# A nanobody against an actinomycete copper chaperone

A protein surface that mixes charged side chains, exposed backbone and small hydrophobic patches asks a binder to do several kinds of chemistry in a small space. Carboxylates and peptide groups need polar partners to replace the water they lose, while nonpolar groups need a close fit. This is the problem posed by the target here, a copper chaperone from Actinomycetes, and the binder is a 121-residue nanobody (VHH).

Target sequence: MSETRLYTVTGMTCGHCEAAVRSELTEVVGIESVSVSAESGALTVDIAEGVDLADQTIYNAVDEAGYSAERVR

Starting nanobody: EVQLVESGGGLVQPGGSLRLSCAASGRTFSLLAMGWFRQAPGKGRELVASIRLISGRTYYPDSVEGRFTISRDNAKRMVYLQMNSLRAEDTAVYYCAAQVLIAGSRPIIYWGQGTQVTVSS

The predicted pose of the binder on its target:
Amino acid sequence: MSETRLYTVTGMTCGHCEAAVRSELTEVVGIESVSVSAESGALTVDIAEGVDLADQTIYNAVDEAGYSAERVR
Amino acid sequence: EVQLVESGGGLVQPGGSLRLSCAASGRTFSLLAMGWFRQAPGKGRELVASIRLISGRTYYPDSVEGRFTISRDNAKRMVYLQMNSLRAEDTAVYYCAAQVLIAGSRPIIYWGQGTQVTVSS
């Protein structure tokens, strides 16, 4: 059963920010889907069934894109 | 489709070292990243190392930082995991995994068959 997590991303102001965050997260092994909105700051990540990814993995990817993430639920 | 074959697992003493290998074959042009996961009984598959195949950038969780090293040989389509300073809690089945993105679709994850690593103490 796959897992969906919600994060808040700070520092995004445009569509280029969304593309950067999506690009970094798509390369994380185990992530099946990324939905990100610069307007709301919402980041939704779907994690593959049976995969256990630490939040640190997502935080590091968002940091590489130039922003900061915090888990909501 | 991508096929992954792991090798190098075995029994090792605490404090010892072991090197795992993963060979990728098939339609490897779409590979974005590869990684190693481990699964201990009663747990999910925990990511322990990953490498982005174009940039070479690596990631490790705190539990293995400084002890495990992932590396690649793109010409041979090989990825390796060097495991040093092994502990009893590293005992698990280790899986090679590949993240593939085909244009217009969701990322797809391919898995190897797994190789057992046992740290006896």

Residues are numbered sequentially along each chain, not by an antibody convention. All structures and changes in binding described here come from computation, and none has been measured.

The site centres on a target loop, V28 to I31, that follows a helix carrying E24, T26 and E27 and leads into a strand at E32. In the starting model, the nanobody's Q99 hydrogen-bonds to backbone in and beside this loop, while its R52 and R57 form salt bridges with target glutamates. Its framework residues F37, R45, L47 and W111 meet target V29 and the stretch from G50 to L53. Every swap is made in the nanobody, and each variant is compared with the working design, the best one up to that point.

## 1. Q99N

Q99N, in CDR3, is predicted to weaken binding greatly. Glutamine hydrogen-bonds to the backbone of target T26, V28, G30 and I31 and rests against V29. Asparagine offers the same amide on a chain one carbon shorter. It keeps T26, V28 and V29 but loses the bonds to G30 and I31, which suggests that reach matters in this setting. The starting nanobody remains the working design.

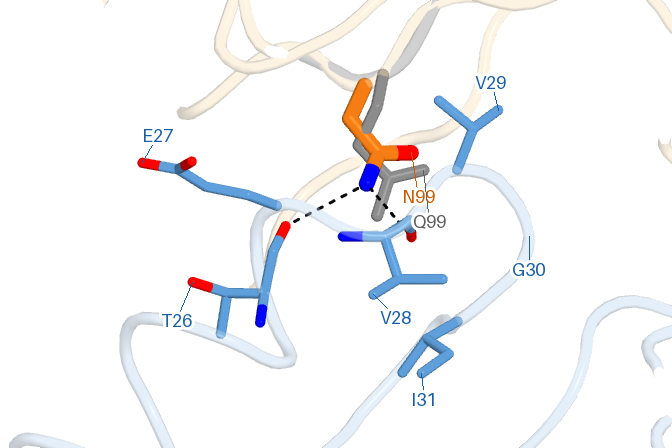
Q99N beside target T26 to I31, with the old side chain in gray, the new one in orange and target residues in blue. Here and below, any dashes link polar atoms that lie close in one sampled model; the description keeps to bonds found in a majority of the models.

## 2. A33V, Q99I and P107Y

With A33V in CDR1 and Q99I and P107Y in CDR3, predicted binding is sharply reduced. The variant cannot be placed reliably on the target, so its contacts are unknown. Isoleucine has no amide to supply the hydrogen bonds of Q99. Valine adds bulk near target E27 and V29, and tyrosine replaces a proline that lies against target E32. Any of these could be responsible, and all are dropped.

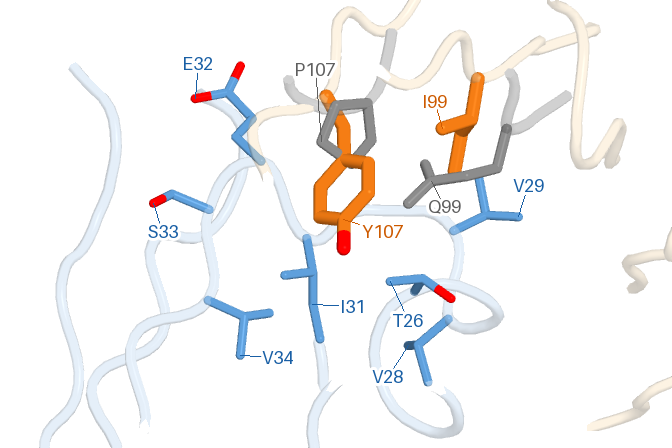
Q99I and P107Y with target T26, V28, V29 and I31 to V34.

## 3. A33F, Q99L and P107H

The combination of A33F, Q99L and P107H also underperforms badly in silico and yields no trustworthy complex. Leucine is close to glutamine in size but cannot hydrogen-bond to the target backbone, and phenylalanine may crowd the loop that alanine only grazes. The effect of histidine cannot be separated from theirs.

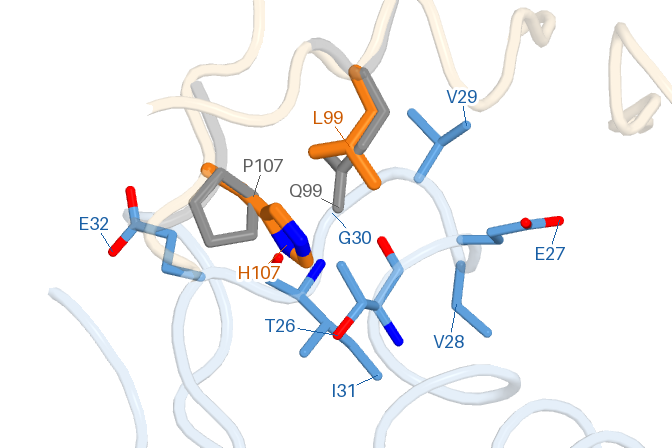
Q99L and P107H, laid onto the earlier design's pose, with target T26 to E32.

## 4. L32Y

L32Y, alone in CDR1, is far inferior by the score. The nanobody's leucine lies against target T26 and E27 at the end of the helix, and with tyrosine the model finds no dependable binding arrangement. A long, rigid ring may fit poorly where a compact aliphatic group sits well. Leucine stays.

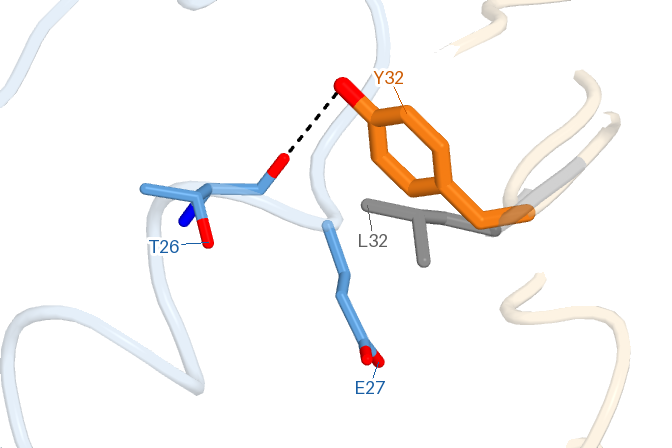
L32Y next to target T26 and E27.

## 5. A33G, Y59W and R106Q

Together, A33G, Y59W and R106Q are predicted to weaken binding. Glycine remains at the fringe of target E27 and V29. In CDR2, tryptophan spreads over target A54, Q56, T57 and N60 but lacks tyrosine's hydrogen bond to T57. In CDR3, glutamine touches target S33 and gives up arginine's bond to the E32 backbone.

The wider interface shifts too. New contacts include hydrogen bonds from nanobody L47 to target D52 and from nanobody R52 to target N60. However, R52 loses its salt bridge to E27 and its bond to the E24 backbone, and nanobody R57 loses its salt bridge to E24. These losses plausibly outweigh the gains, and the swaps are not kept.

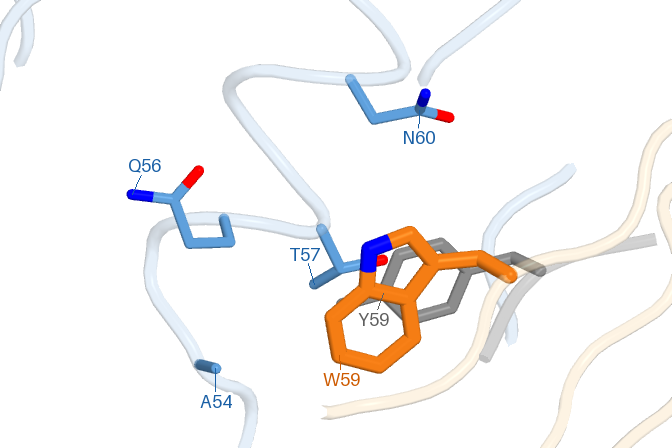
Y59W with target A54, Q56, T57 and N60.

## 6. R52H, Q99F and I109M

Predicted binding falls steeply with R52H, Q99F and I109M, and the position of the nanobody becomes uncertain. Histidine is shorter than arginine and mostly neutral, so it is a poor substitute in salt bridges to target E24 and E27. Phenylalanine removes the amide at 99, and methionine replaces the CDR3 isoleucine that covers target G30. Their separate effects are unknown.

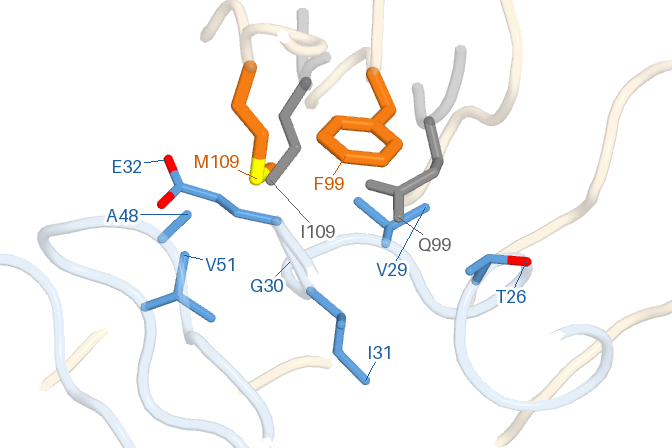
Q99F and I109M with target T26, V29 to E32, A48 and V51.

## 7. L101F

L101F, in CDR3, underperforms the working design in silico. Leucine only brushes target T26, whereas phenylalanine settles against it, and nanobody Y59 gains a bond to the backbone of target T57. Meanwhile, nanobody L32 loses its hold on T26 and E27. The ring appears to gain its contact at a neighbour's expense, so L101 is retained.

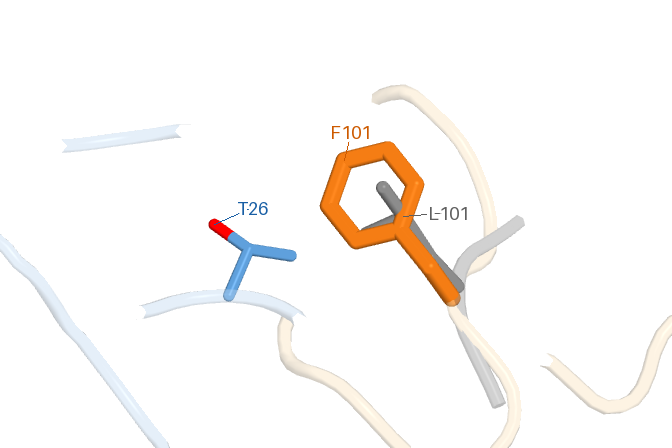
L101F beside target T26.

## 8. G35F, Q99R and R106L

G35F, Q99R and R106L give a variant that is much inferior by the score, with no credible bound structure. Phenylalanine puts a ring where a CDR1 glycine just reaches target V29. Arginine can donate hydrogen bonds at 99 but is longer than glutamine and charged, and leucine at 106 cannot make arginine's side-chain bond to the backbone of target E32. Crowding around the target loop is one possible cause.

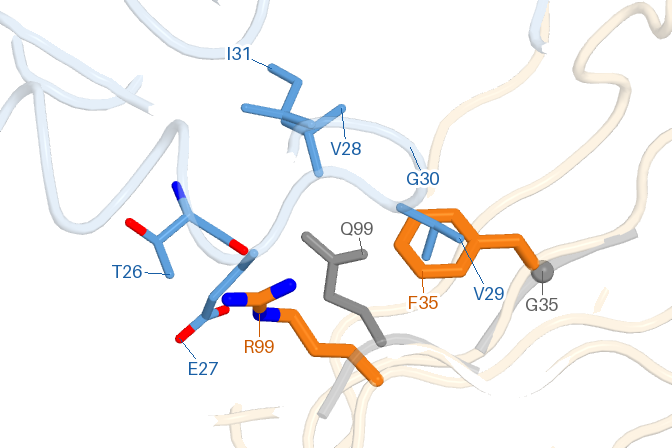
Q99R and G35F, laid onto the earlier design's pose, with target T26 to I31.

## 9. R52I, R57Y and Y59N

The CDR2 swaps R52I, R57Y and Y59N are predicted to weaken binding severely, and the complex is too uncertain to read. They remove the positive charges that pair with target E24, E27 and E64, along with the ring that lies against target T57 and N60. Lost charge complementarity is a reasonable explanation, although no swap is isolated.

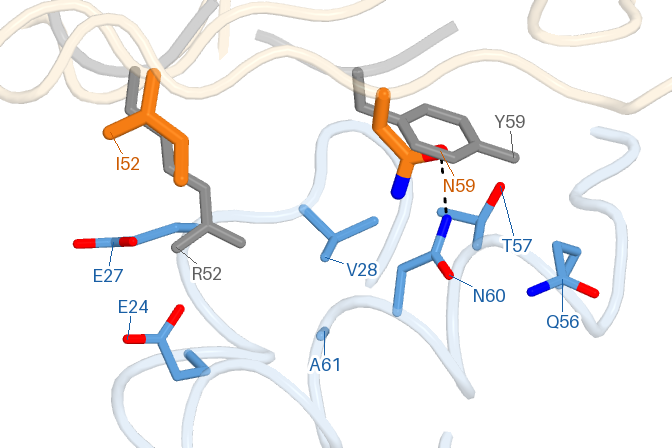
Y59N and R52I with target E24, E27, V28, Q56, T57, N60 and A61.

## 10. P107L

With P107L, in CDR3, predicted binding is improved. Proline contacts only target E32, while leucine keeps that contact and extends to T26 and I31. Its branched side chain seems to fill a shallow nonpolar space between helix and strand. Unlike proline, it also has a backbone NH available for hydrogen bonding. This variant becomes the working design.

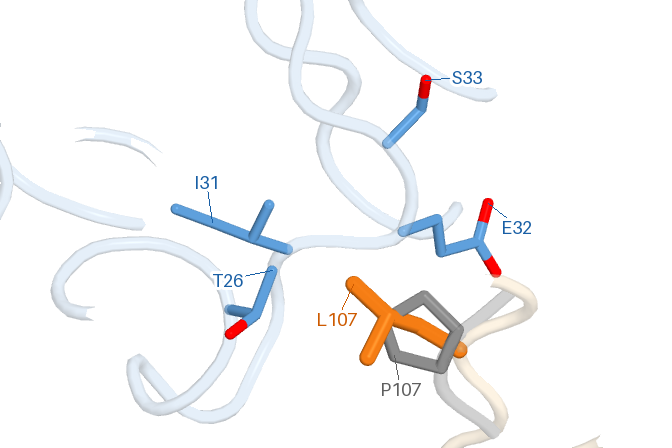
P107L with target T26, I31, E32 and S33.

## 11. L32R

On this new background, L32R is predicted to weaken binding markedly. Arginine forms no salt bridge with nearby target E27 and merely skims it, so leucine's fit against T26 and E27 is lost. Nanobody Y59 also leaves target N60. New contacts elsewhere, from nanobody A33, S105 and L107 to target E27, R22 and E32 respectively, do not compensate. As with tyrosine, the result suggests that this position suits a compact nonpolar group, and L32 stays.

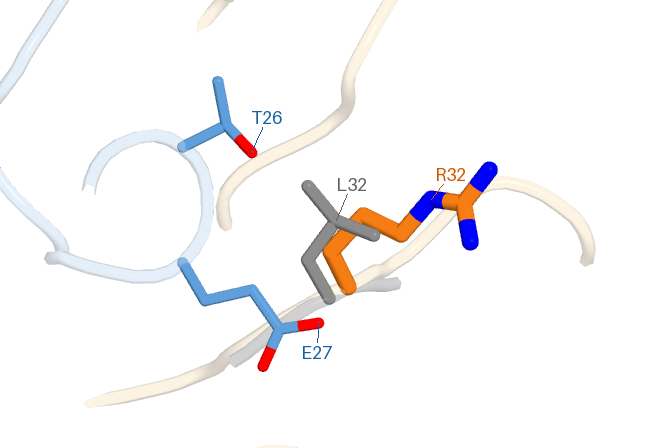
L32R next to target T26 and E27.

## 12. R52N

R52N is far inferior to the working design by the score. Arginine forms salt bridges with target E24 and E27 and hydrogen-bonds to the E24 backbone. The short, neutral asparagine still touches and hydrogen-bonds to E27 but has no hold on E24. Nanobody L32 also loses target E27, and Q99 loses its bond to target I31. This single swap supports the value of arginine's charge and length.

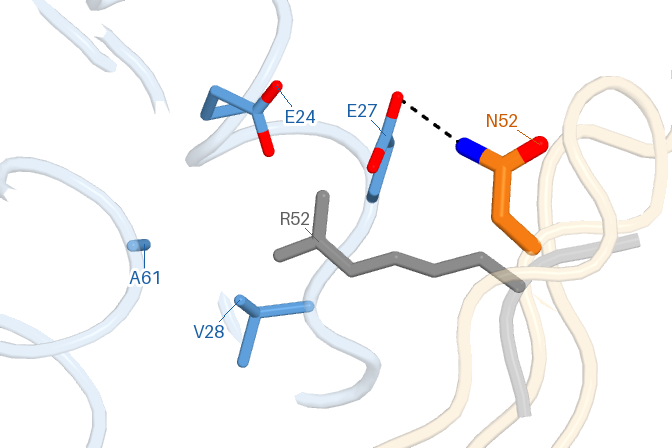
R52N with target E24, E27, V28 and A61.

## 13. Q99E

Q99E greatly reduces predicted binding. In the working design, glutamine bonds to the backbone of target T26, V28 and I31. Glutamate has nearly the same shape but makes only glancing contact with this stretch, and nanobody L32 slips off T26 and E27. A carboxylate cannot donate hydrogen bonds to backbone carbonyls, and its charge is probably unwelcome near target E27. Glutamine is kept.

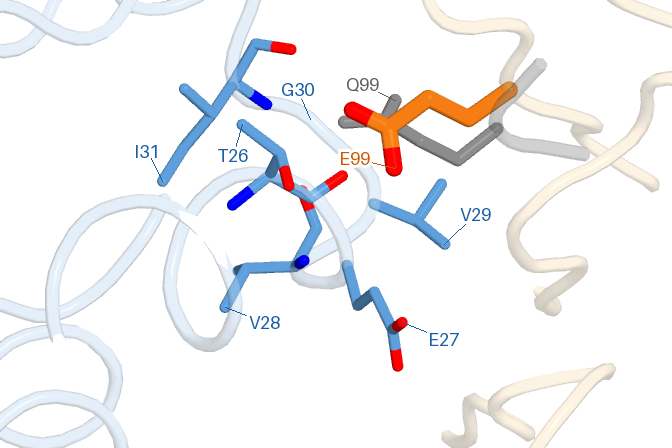
Q99E beside target T26 to I31.

## 14. M34L, R52Y and Y59F

The variant carrying M34L, R52Y and Y59F underperforms by a wide margin in silico. In CDR1, leucine is as marginal to target V29 as methionine is. Tyrosine at 52 lies against target E27 and V28 without arginine's salt bridges or backbone bond. Phenylalanine at 59 preserves contact with target T57 and N60 but loses the hydrogen bond to T57. The loss of arginine is a likely contributor, given R52N, though the other swaps may add to it.

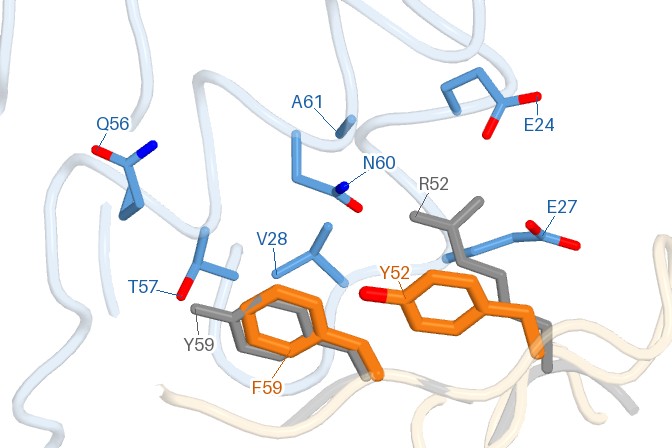
R52Y and Y59F with target E24, E27, V28, Q56, T57, N60 and A61.

## 15. G35N

G35N is predicted to weaken binding substantially, and no reliable complex emerges. The nanobody's glycine has only faint contact with target V29, but a residue can matter for the room it leaves. Asparagine may intrude on that space or disturb the nanobody's own structure.

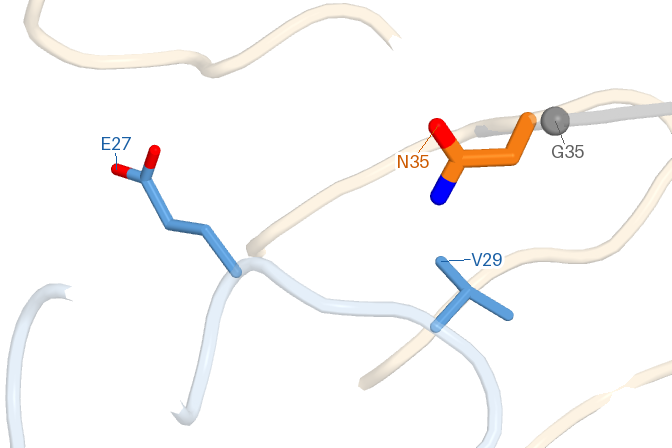
G35N near target E27 and V29.

## 16. G35Y

Predicted binding is likewise much reduced by G35Y, which leaves the binding arrangement unresolved. Since a small amide and a large ring both fare badly here, lack of space is the simplest inference. G35 remains in the working design.

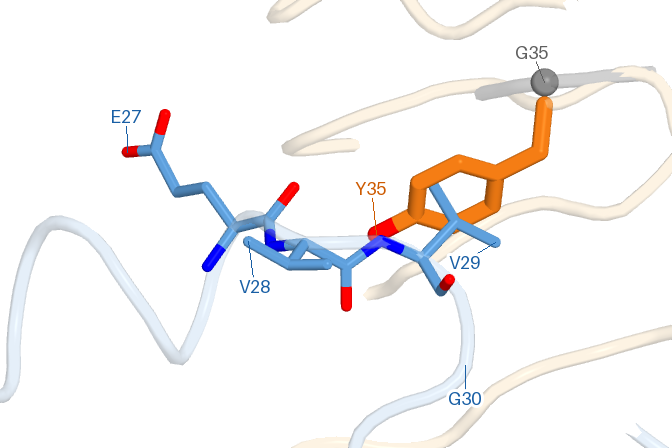
G35Y, laid onto the earlier design's pose, with target E27 to G30.

## 17. Y59D, Q99N and G104D

Y59D, Q99N and G104D together outperform the working design in silico. Aspartate at 59 gives up tyrosine's contacts with target T57 and N60 and finds no lasting partner. Asparagine at 99 keeps only the bond to the T26 backbone. In CDR3, aspartate at 104 comes lightly against target R22 and T26, where glycine has no stable contact.

The gains lie in neighbouring residues. Nanobody L101 now rests on target T26, and S105 lies against target R22 and pairs backbone to backbone with target V34. CDR3 may have settled differently, perhaps drawn by the opposite charges of D104 and R22, although no salt bridge appears. Q99N alone fares very poorly on the starting design, so its effect seems to depend on context, and no single swap can be credited. All three are kept.

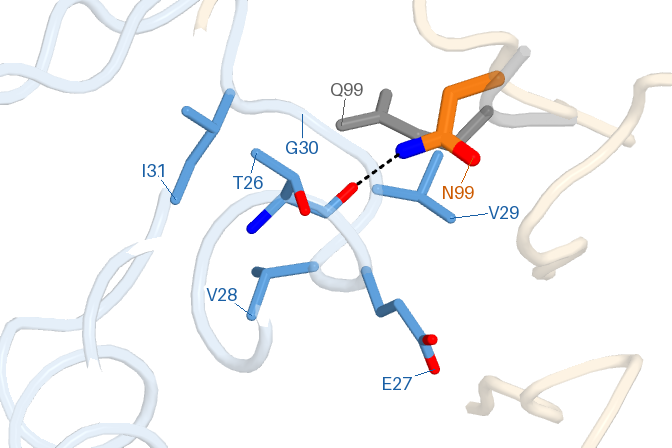
Q99N with target T26 to I31.

## What this target wants from a binder

The best design carries Y59D, Q99N, G104D and P107L. It is far superior to the start by the score, and its interface is modelled with confidence.

Final nanobody: EVQLVESGGGLVQPGGSLRLSCAASGRTFSLLAMGWFRQAPGKGRELVASIRLISGRTDYPDSVEGRFTISRDNAKRMVYLQMNSLRAEDTAVYYCAANVLIADSRLIIYWGQGTQVTVSS

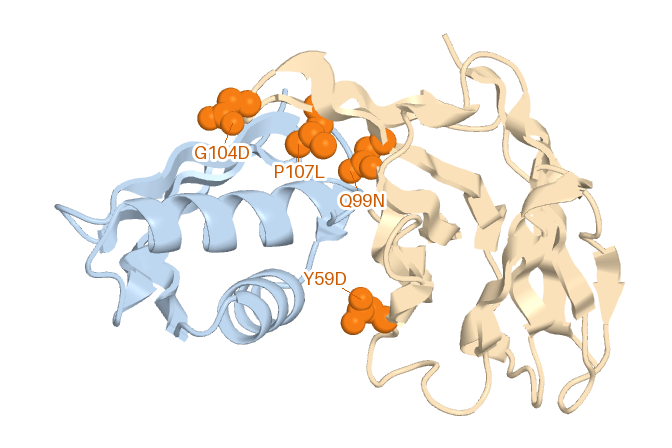
The whole final complex, with the target in pale blue, the nanobody in pale orange and side chains that differ from the start as orange spheres.

The predictions favor long, positive side chains facing the target's glutamates. Nanobody R52 pairs with E24 and E27, and R57 with E24 and E64, though only R52 is tested alone. They also favor a neutral amide at nanobody position 99 to bond with the backbone around target T26. Glutamine is preferred in the starting setting, while asparagine serves in the final combination.

Aliphatic side chains suit the area around target T26, with leucine favored at nanobody positions 32, 101 and 107. Nanobody S105 and L107 add backbone pairing with target V34 and E32, and I109 covers target G30. The framework contacts of F37, R45, L47 and W111 persist but are untested, while the contacts of Y59 are dispensable in the final combination.

The predictions argue against adding a side chain at nanobody position 35, placing an aromatic ring at 32 or 101 or an arginine at 32, and removing the charge at 52. At 99, glutamate is disfavored, as is every combination that includes a hydrophobic residue or arginine there. Across the site, added contact tends to be favored only when the salt bridges and the neighbouring leucine contacts survive.